Substitutions in a minibinder against a DUF3806 domain-containing protein

The target was a DUF3806 domain-containing protein from Pseudomonadota, possibly a single domain of it.

Target sequence: MAEINVISEEIQKELEGLAEKGLVLLSLSEHTSPPEIVAAITELTRDYRANQRVMDDDVIYALGALLGWQYVKGLNWHWGSVVWDFDEANGAIGVLNHDNSLFNNPIGWMDNIMASEGGVPFMLSYNMIAAGQAPVFEANSASGLY

Starting design, a 77-residue minibinder: SKAEARKAWLNKMKKYAEELAEKLDSDAESEAKAKVKRIEKALETSSDEKKFDLLEDALMDYEEDIQKILKEEKEEN

The two are predicted to dock like this:
Amino acid sequence: MAEINVISEEIQKELEGLAEKGLVLLSLSEHTSPPEIVAAITELTRDYRANQRVMDDDVIYALGALLGWQYVKGLNWHWGSVVWDFDEANGAIGVLNHDNSLFNNPIGWMDNIMASEGGVPFMLSYNMIAAGQAPVFEANSASGLY
Amino acid sequence: SKAEARKAWLNKMKKYAEELAEKLDSDAESEAKAKVKRIEKALETSSDEKKFDLLEDALMDYEEDIQKILKEEKEEN
């Protein structure tokens, strides 16, 4: 069972600041379309992996927050705080679709992708949802693939 | 469960690949669809976890190629 709450104004401002840093890292303006921003995040992450670069926490947070904001701006998702199984230690901040059936923790996702050997799925996942190709789950389940 | 979510997502990935192929002209569409099917066939003997990762990787490459083609067509017009 997922408990879903609105994030504080303080956290909102922190996420906005991180997203601005993400745009600077990519040399993109805030007017760049959400799909283009997600593609750029994907490409930069692949470049880090291909060149065996270590991604500092600052970069992970910036790119992860920026990725999450593209769900908000481009897909009409919203930020939220989720606690699973009534256990406050089992929780995360991320983005949720309109009925809270889908959840994504973009900072944690970026961190996990950089620690893994698989592909970098940000663009694929985002574009699939934009195309209406997301699985159907129960409202307020906060279901995540990643 | 995570396994159920991944299976549901895998089914959507196949459908998404078909929709992307439909945006191409007939020659590019046929090659793109054949590439996806050959990859899926080669992955049928993999574990469910490995199959998901390999198909996802193949679809990432496929999507990147398609989006570049679509962007070039838009810029020509």
């Amino acid at each position: 069972m997922a408990e879903i709450n609105v994030i504080s104004e303080e956290i909102q401002k922190e996420l906005e600041g991180l997203a601005e840093k993400g745009l600077v890292l990519l040399s993109l303006s805030e007017h760049t379309s959400p799909p283009e921003i997600v593609a750029a995040i994907t490409e930069l992450t692949r470049d880090y992996r291909a060149n065996q670069r270590v991604m500092d926490d600052d970069v992970i947070y910036a790119l992860g927050a920026l990725l999450g904001w593209q769900y908000v701006k481009g897909l009409n998702w919203h930020w939220g705080s989720v606690v699973w199984d009534f256990d406050e230690a089992n929780g995360a901040i991320g983005v949720l679709n309109h009925d809270n059936s889908l959840f994504n923790n973009p900072i944690g996702w970026m961190d996990n992708i950089m620690a893994s050997e698989g592909g970098v799925p940000f663009m694929l996942s985002y574009n699939m949802i934009a195309a209406g190709q997301a699985p159907v789950f129960e409202a307020n389940s906060a279901s995540g693939l990643y | 469960s995570k396994a159920e979510a991944r299976k549901a997502w895998l089914n959507k990935m196949k459908k998404y690949a078909e929709e992307l192929a439909e945006k191409l002209d007939s020659d590019a569409e046929s090659e793109a669809k054949a590439k996806v099917k050959r990859i899926e066939k080669a992955l049928e003997t993999s574990s469910d976890e490995k199959k998901f990762d390999l198909l996802e990787d193949a679809l990432m490459d496929y999507e990147e190629d398609i989006q570049k083609i679509l962007k070039e067509e838009k810029e020509e017009n």

The binder sat on the target through helices 1 and 3. In helix 1, Trp9, Met13 and Tyr16 met at target Met128, while Ala5 and Ala8 lay against the target loop carrying Pro135 and Phe137. In helix 3, Leu59, Met60 and Glu63 gathered around target Leu124, and Glu64 formed a salt bridge with target Arg46.

All structures were computed, and every statement about binding is a prediction from a modeled interface score, not a measurement. Each mutant was made from, and compared with, the best design so far, called the current lead.

Mutant 1. E19Q replaced a binder glutamate that packed and hydrogen-bonded with target Gln133. Predicted binding was improved, and the mutant became the current lead. Gln19 kept both interactions, and binder Ala8 gained contact with target Phe137. A neutral amide can both donate and accept hydrogen bonds, and may be cheaper to shield from water than a carboxylate.

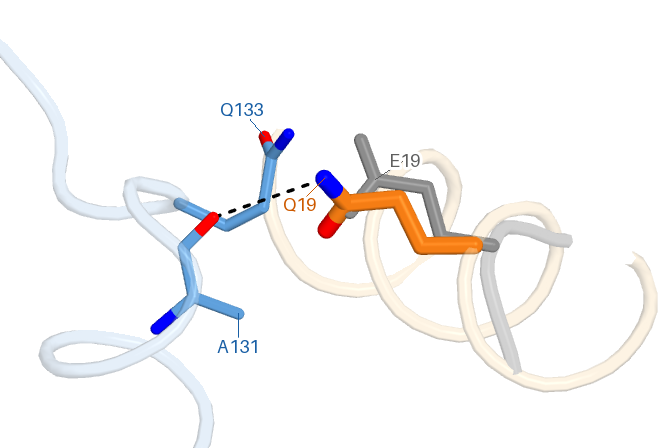
E19Q near target Ala131 and Gln133, with the old side chain gray, the new one orange and target residues blue. Here and below, any dashes link polar atoms that lie close in one sampled model; the discussion ignores those that don't recur across predictions.

Mutant 2. A17L enlarged an alanine that had no steady contact with the target. It was predicted to impair binding and was dropped. Leu17 only grazed target Leu124, while binder Ala8, Phe52 and Leu59 lost contacts. The added bulk may have shifted the helices.

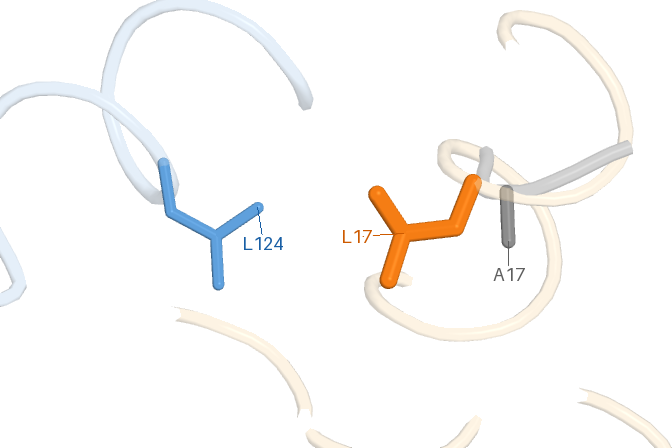
A17L beside target Leu124.

Mutant 3. A8V and Y16F came together. Ala8 had touched target Pro135 and Phe137, and Tyr16 had lain against target Leu124, Asn127, Met128, Ala131 and Gln133. The pair was inferior by the score and was not kept. No reliable pose emerged. Either crowding by valine or loss of the tyrosine hydroxyl could have been responsible.

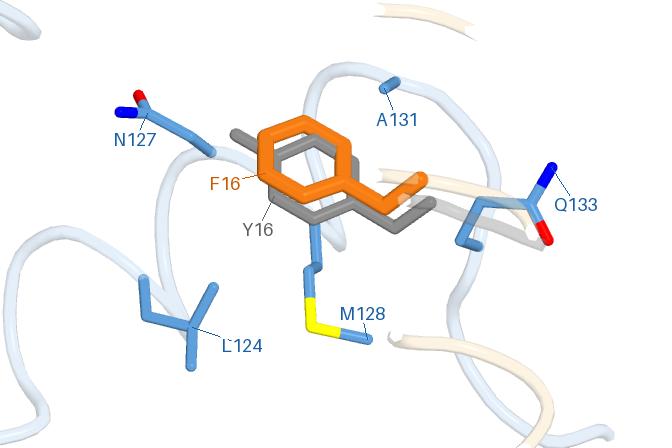
Y16F among target Leu124, Asn127, Met128, Ala131 and Gln133.

Mutant 4. F52W enlarged a ring that rested on target Leu145. Predicted binding was essentially unchanged, and the current lead stayed. Trp52 found no lasting partner on the target, suggesting that the original contact contributed little.

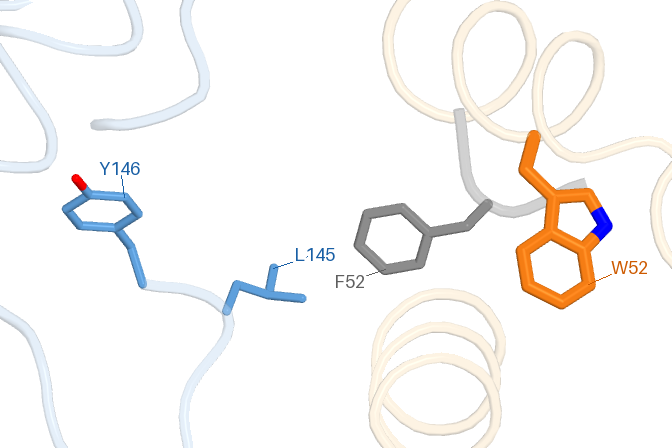
F52W near target Leu145 and Tyr146.

Mutant 5. M13L exchanged a methionine that packed against target Met128. Predicted binding was reduced, so Met13 was retained. Leu13 reached target Leu124 as well as Met128, but binder Ala8, Trp9 and Phe52 each lost a contact. Branched leucine perhaps accommodated its neighbors less well than flexible methionine.

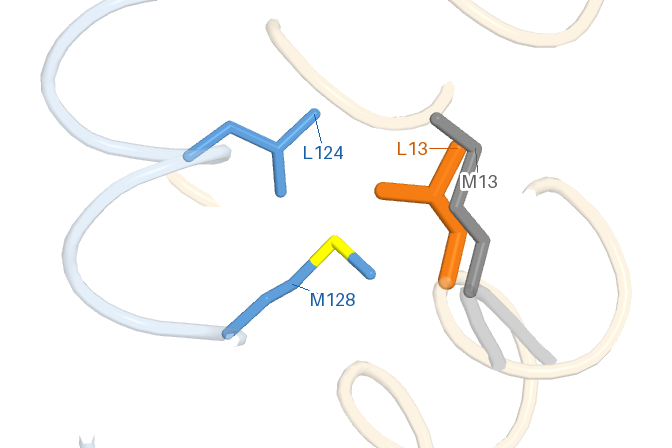
M13L with target Leu124 and Met128.

Mutant 6. E56M removed a glutamate that touched target Pro121 and hydrogen-bonded to target Tyr146. The mutant was about level by the score and was not adopted. Met56 merely brushed target Leu124, so the lost hydrogen bond appeared dispensable.

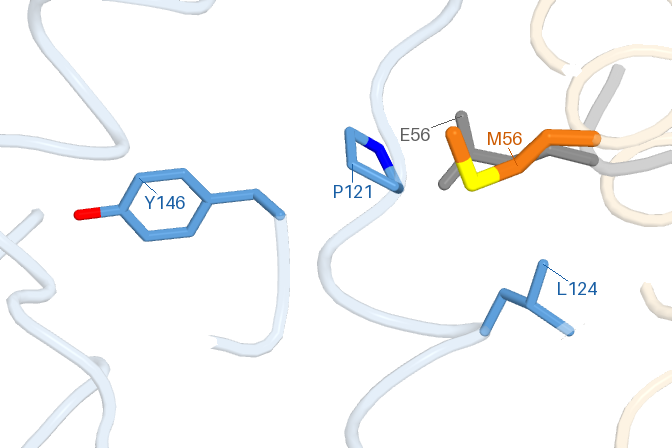
E56M near target Pro121, Leu124 and Tyr146.

Mutant 7. Q19K put lysine in place of the amide bonded to target Gln133. The substitution was predicted to impair binding, and Gln19 stayed. The complex could not be modeled with confidence. Glutamate and glutamine had both made the hydrogen bond, and lysine, longer and unable to accept one, may not have matched their geometry.

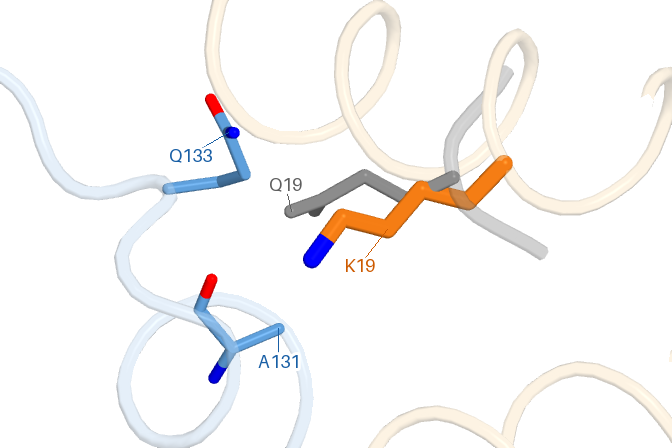
Q19K overlaid on the earlier design's pose, with target Ala131 and Gln133.

Mutant 8. K15P and L59F altered a lysine in light contact with target Gln133 and a leucine packed against target Leu124. Predicted binding was greatly reduced, and both were discarded. The pose was uncertain. Proline probably disrupted helix 1, and phenylalanine may have been too bulky, but their effects could not be separated.

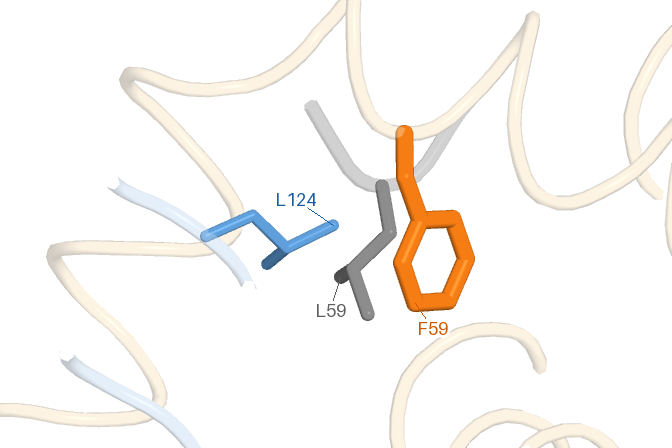
L59F beside target Leu124.

Mutant 9. M60I changed the side chain covering target Gly119, Val120, Pro121 and Leu124. Superior by the score, it became the current lead. Ile60 touched the same residues, so the contacts alone did not explain the gain. A stiffer hydrophobic side chain may give up less freedom on settling against this loop.

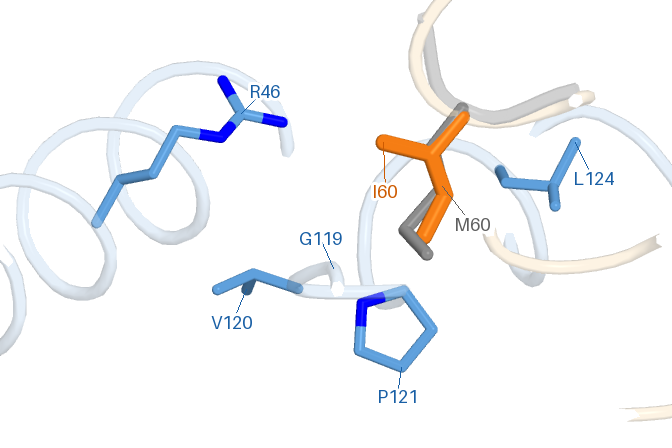
M60I with target Arg46, Gly119, Val120, Pro121 and Leu124.

Mutant 10. E63R reversed the charge of a glutamate that packed on target Met123 and Leu124 and hydrogen-bonded to target Asn127 and the Leu124 backbone. It was predicted to impair binding severely and was rejected. No dependable pose was found. Arginine presumably could not replace the carboxylate as a hydrogen-bond acceptor.

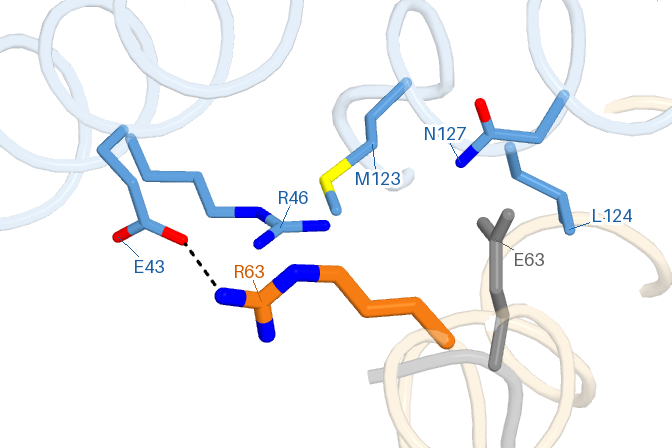
E63R with target Glu43, Arg46, Met123, Leu124 and Asn127.

Mutant 11. E63I placed a hydrophobic residue at the same site, against target Met123, Leu124 and Asn127. It was far inferior by the score, and Glu63 remained. The pose was again unresolved. Since a neutral replacement also fared badly, the missing hydrogen bonds were a likelier cause than positive charge alone.

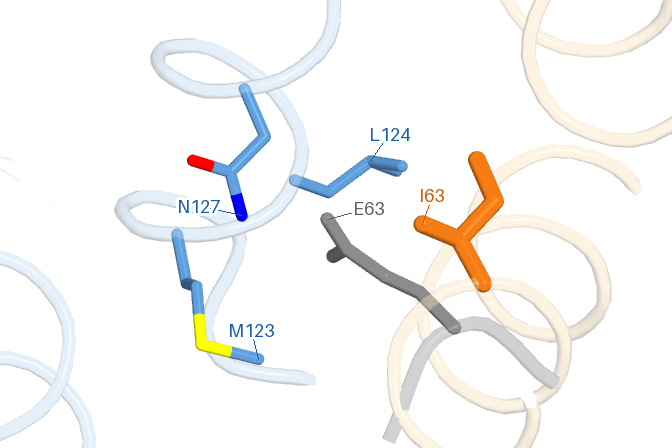
E63I overlaid on the earlier design's pose, with target Met123, Leu124 and Asn127.

Mutant 12. K15Y replaced the lysine that skimmed target Gln133. Predicted binding was sharply reduced, and the current lead stood. Tyr15 made equally slight contact, while binder Gln19 lost a hydrogen bond to the target Ala131 backbone, and binder Ala8 and Phe52 lost packing. The ring may have disturbed its surroundings, though these changes hardly accounted for so large a drop.

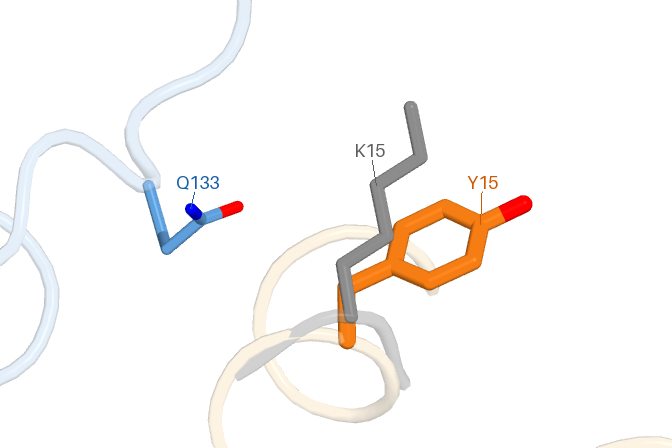
K15Y beside target Gln133.

Mutant 13. Q67L exchanged a glutamine in faint contact with target Asn127. It was predicted to improve binding and was carried forward. Leu67 lightly touched target Met123 as well as Asn127, plausibly extending the hydrophobic cover at the edge of the interface.

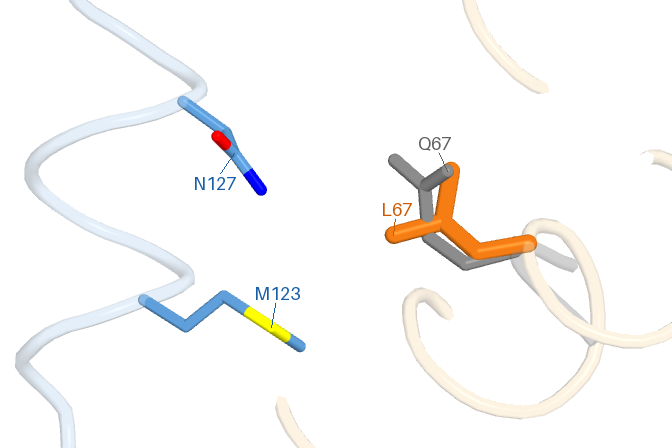
Q67L near target Met123 and Asn127.

Mutant 14. L59V shortened the leucine lying against target Leu124. The mutant was much inferior by the score and was set aside. It gave no trustworthy pose. Valine has less reach and suits a helix less well, so it may have weakened both this contact and the binder's own packing.

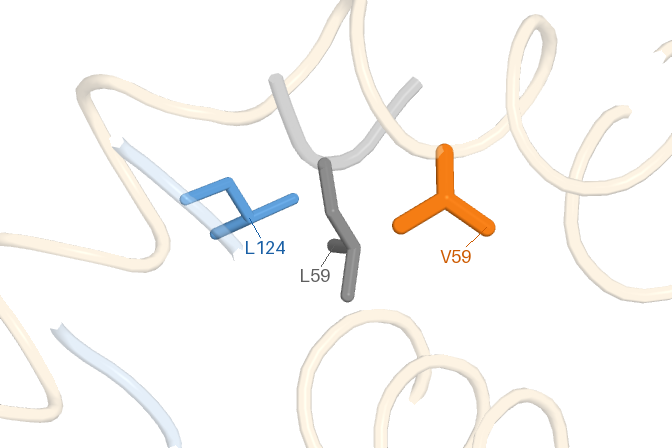
L59V beside target Leu124.

Mutant 15. E63I was made again, now with Leu67 present; Glu63 still packed on target Leu124 and hydrogen-bonded to target Asn127. Predicted binding was once more greatly reduced, and the glutamate was kept. No clear pose emerged, suggesting that the extra hydrophobic contact nearby could not stand in for this polar anchor.

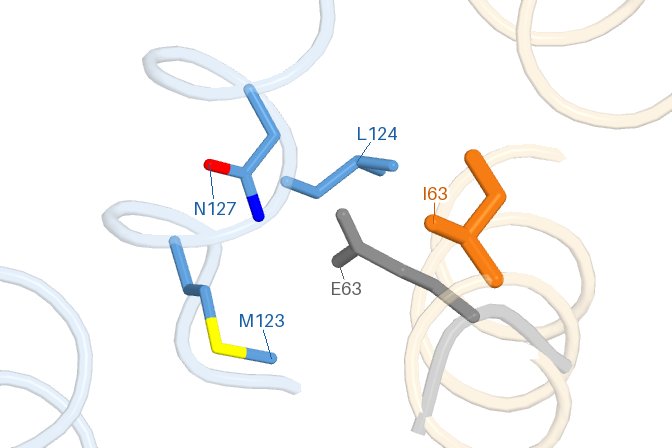
E63I overlaid on the earlier design's pose, with target Met123, Leu124 and Asn127.

Mutant 16. A8D and Y16I replaced the alanine against target Pro135 and Phe137 and the tyrosine spanning target Leu124, Asn127, Met128, Ala131 and Gln133. Together they were predicted to impair binding heavily, and neither was kept. The binder could not be placed reliably. A charge against nonpolar residues and the loss of a broad ring were both plausible causes.

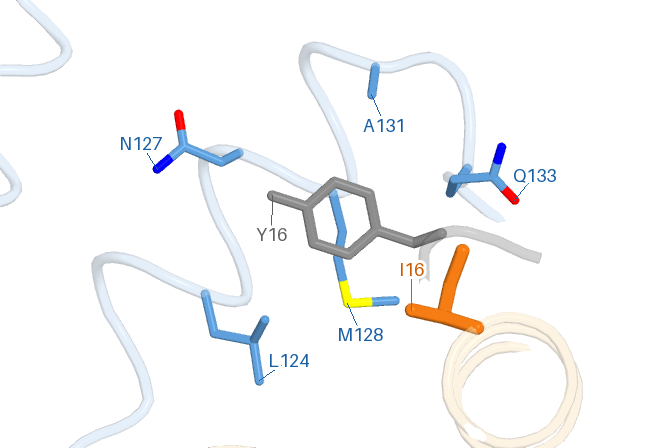
Y16I among target Leu124, Asn127, Met128, Ala131 and Gln133.

Mutant 17. K12G and E64D shortened two side chains. Lys12 had packed along target Gln133, Ala134 and Pro135, and Glu64 had touched target Met123 and paired with target Arg46. Predicted binding was improved, making this the current lead. Gly12 just grazed target Met128 and Gln133, and Asp64 kept the salt bridge. Binder Trp9 gained target Leu102 but lost Ala134, and binder Met13 gained target Leu124 and Ser125. Helix 1 may have settled closer, although neither substitution could be credited alone.

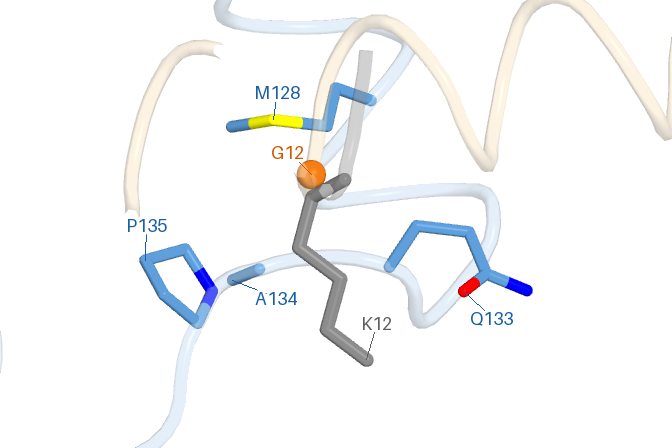
K12G with target Met128, Gln133, Ala134 and Pro135.

Mutant 18. A5K and E56H changed an alanine resting on target Phe137 and a glutamate by then only loosely touching target Pro121 and Leu124. The pair was far inferior by the score and was dropped. Lys5 still met target Phe137, and His56 packed on target Pro121 and Tyr146 and hydrogen-bonded to the latter. These contacts did not explain the loss.

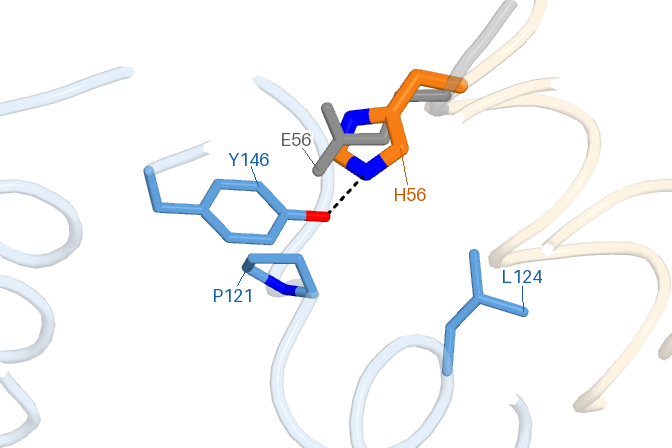
E56H with target Pro121, Leu124 and Tyr146.

The best design overall was mutant 17, carrying K12G, E19Q, M60I, E64D and Q67L. It was far superior to the starting design by the score, and its interface was modeled with confidence.

Final design: SKAEARKAWLNGMKKYAEQLAEKLDSDAESEAKAKVKRIEKALETSSDEKKFDLLEDALIDYEDDILKILKEEKEEN

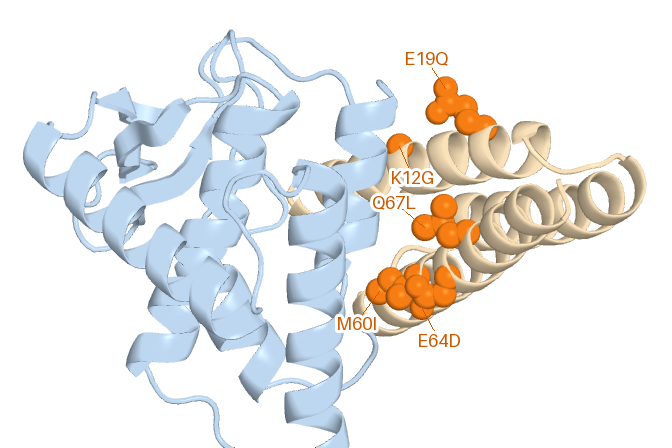
The whole final complex, with the target pale blue, the binder pale orange and side chains that differ from the start as orange spheres.

For this target, the predictions favor hydrophobic cover over target Leu124 and Met128, flanked by well-placed polar groups. On binder helix 1, Trp9 and Tyr16 supplied broad rings, with flexible Met13 between them and small alanines at 5 and 8 facing target Phe137. Trp9 was never varied, and positions 5, 8 and 16 changed only in pairs, so their requirements are less certain. Binder position 19 favors a neutral amide opposite target Gln133.

On binder helix 3, the predictions favor leucine at 59, isoleucine at 60 against the target loop from Gly119 to Pro121, and leucine at 67 by target Met123. They strongly favor glutamate at 63, bonded to target Asn127 and the Leu124 backbone. An acid at 64 paired with target Arg46, and aspartate there was favored in combination with Gly12. Binder positions 52 and 56 each tolerated a substitution without benefit. The predictions argue against replacing Glu63, shortening Leu59, or introducing leucine at 13 or 17, lysine at 19, or tyrosine or a helix-breaking proline at 15.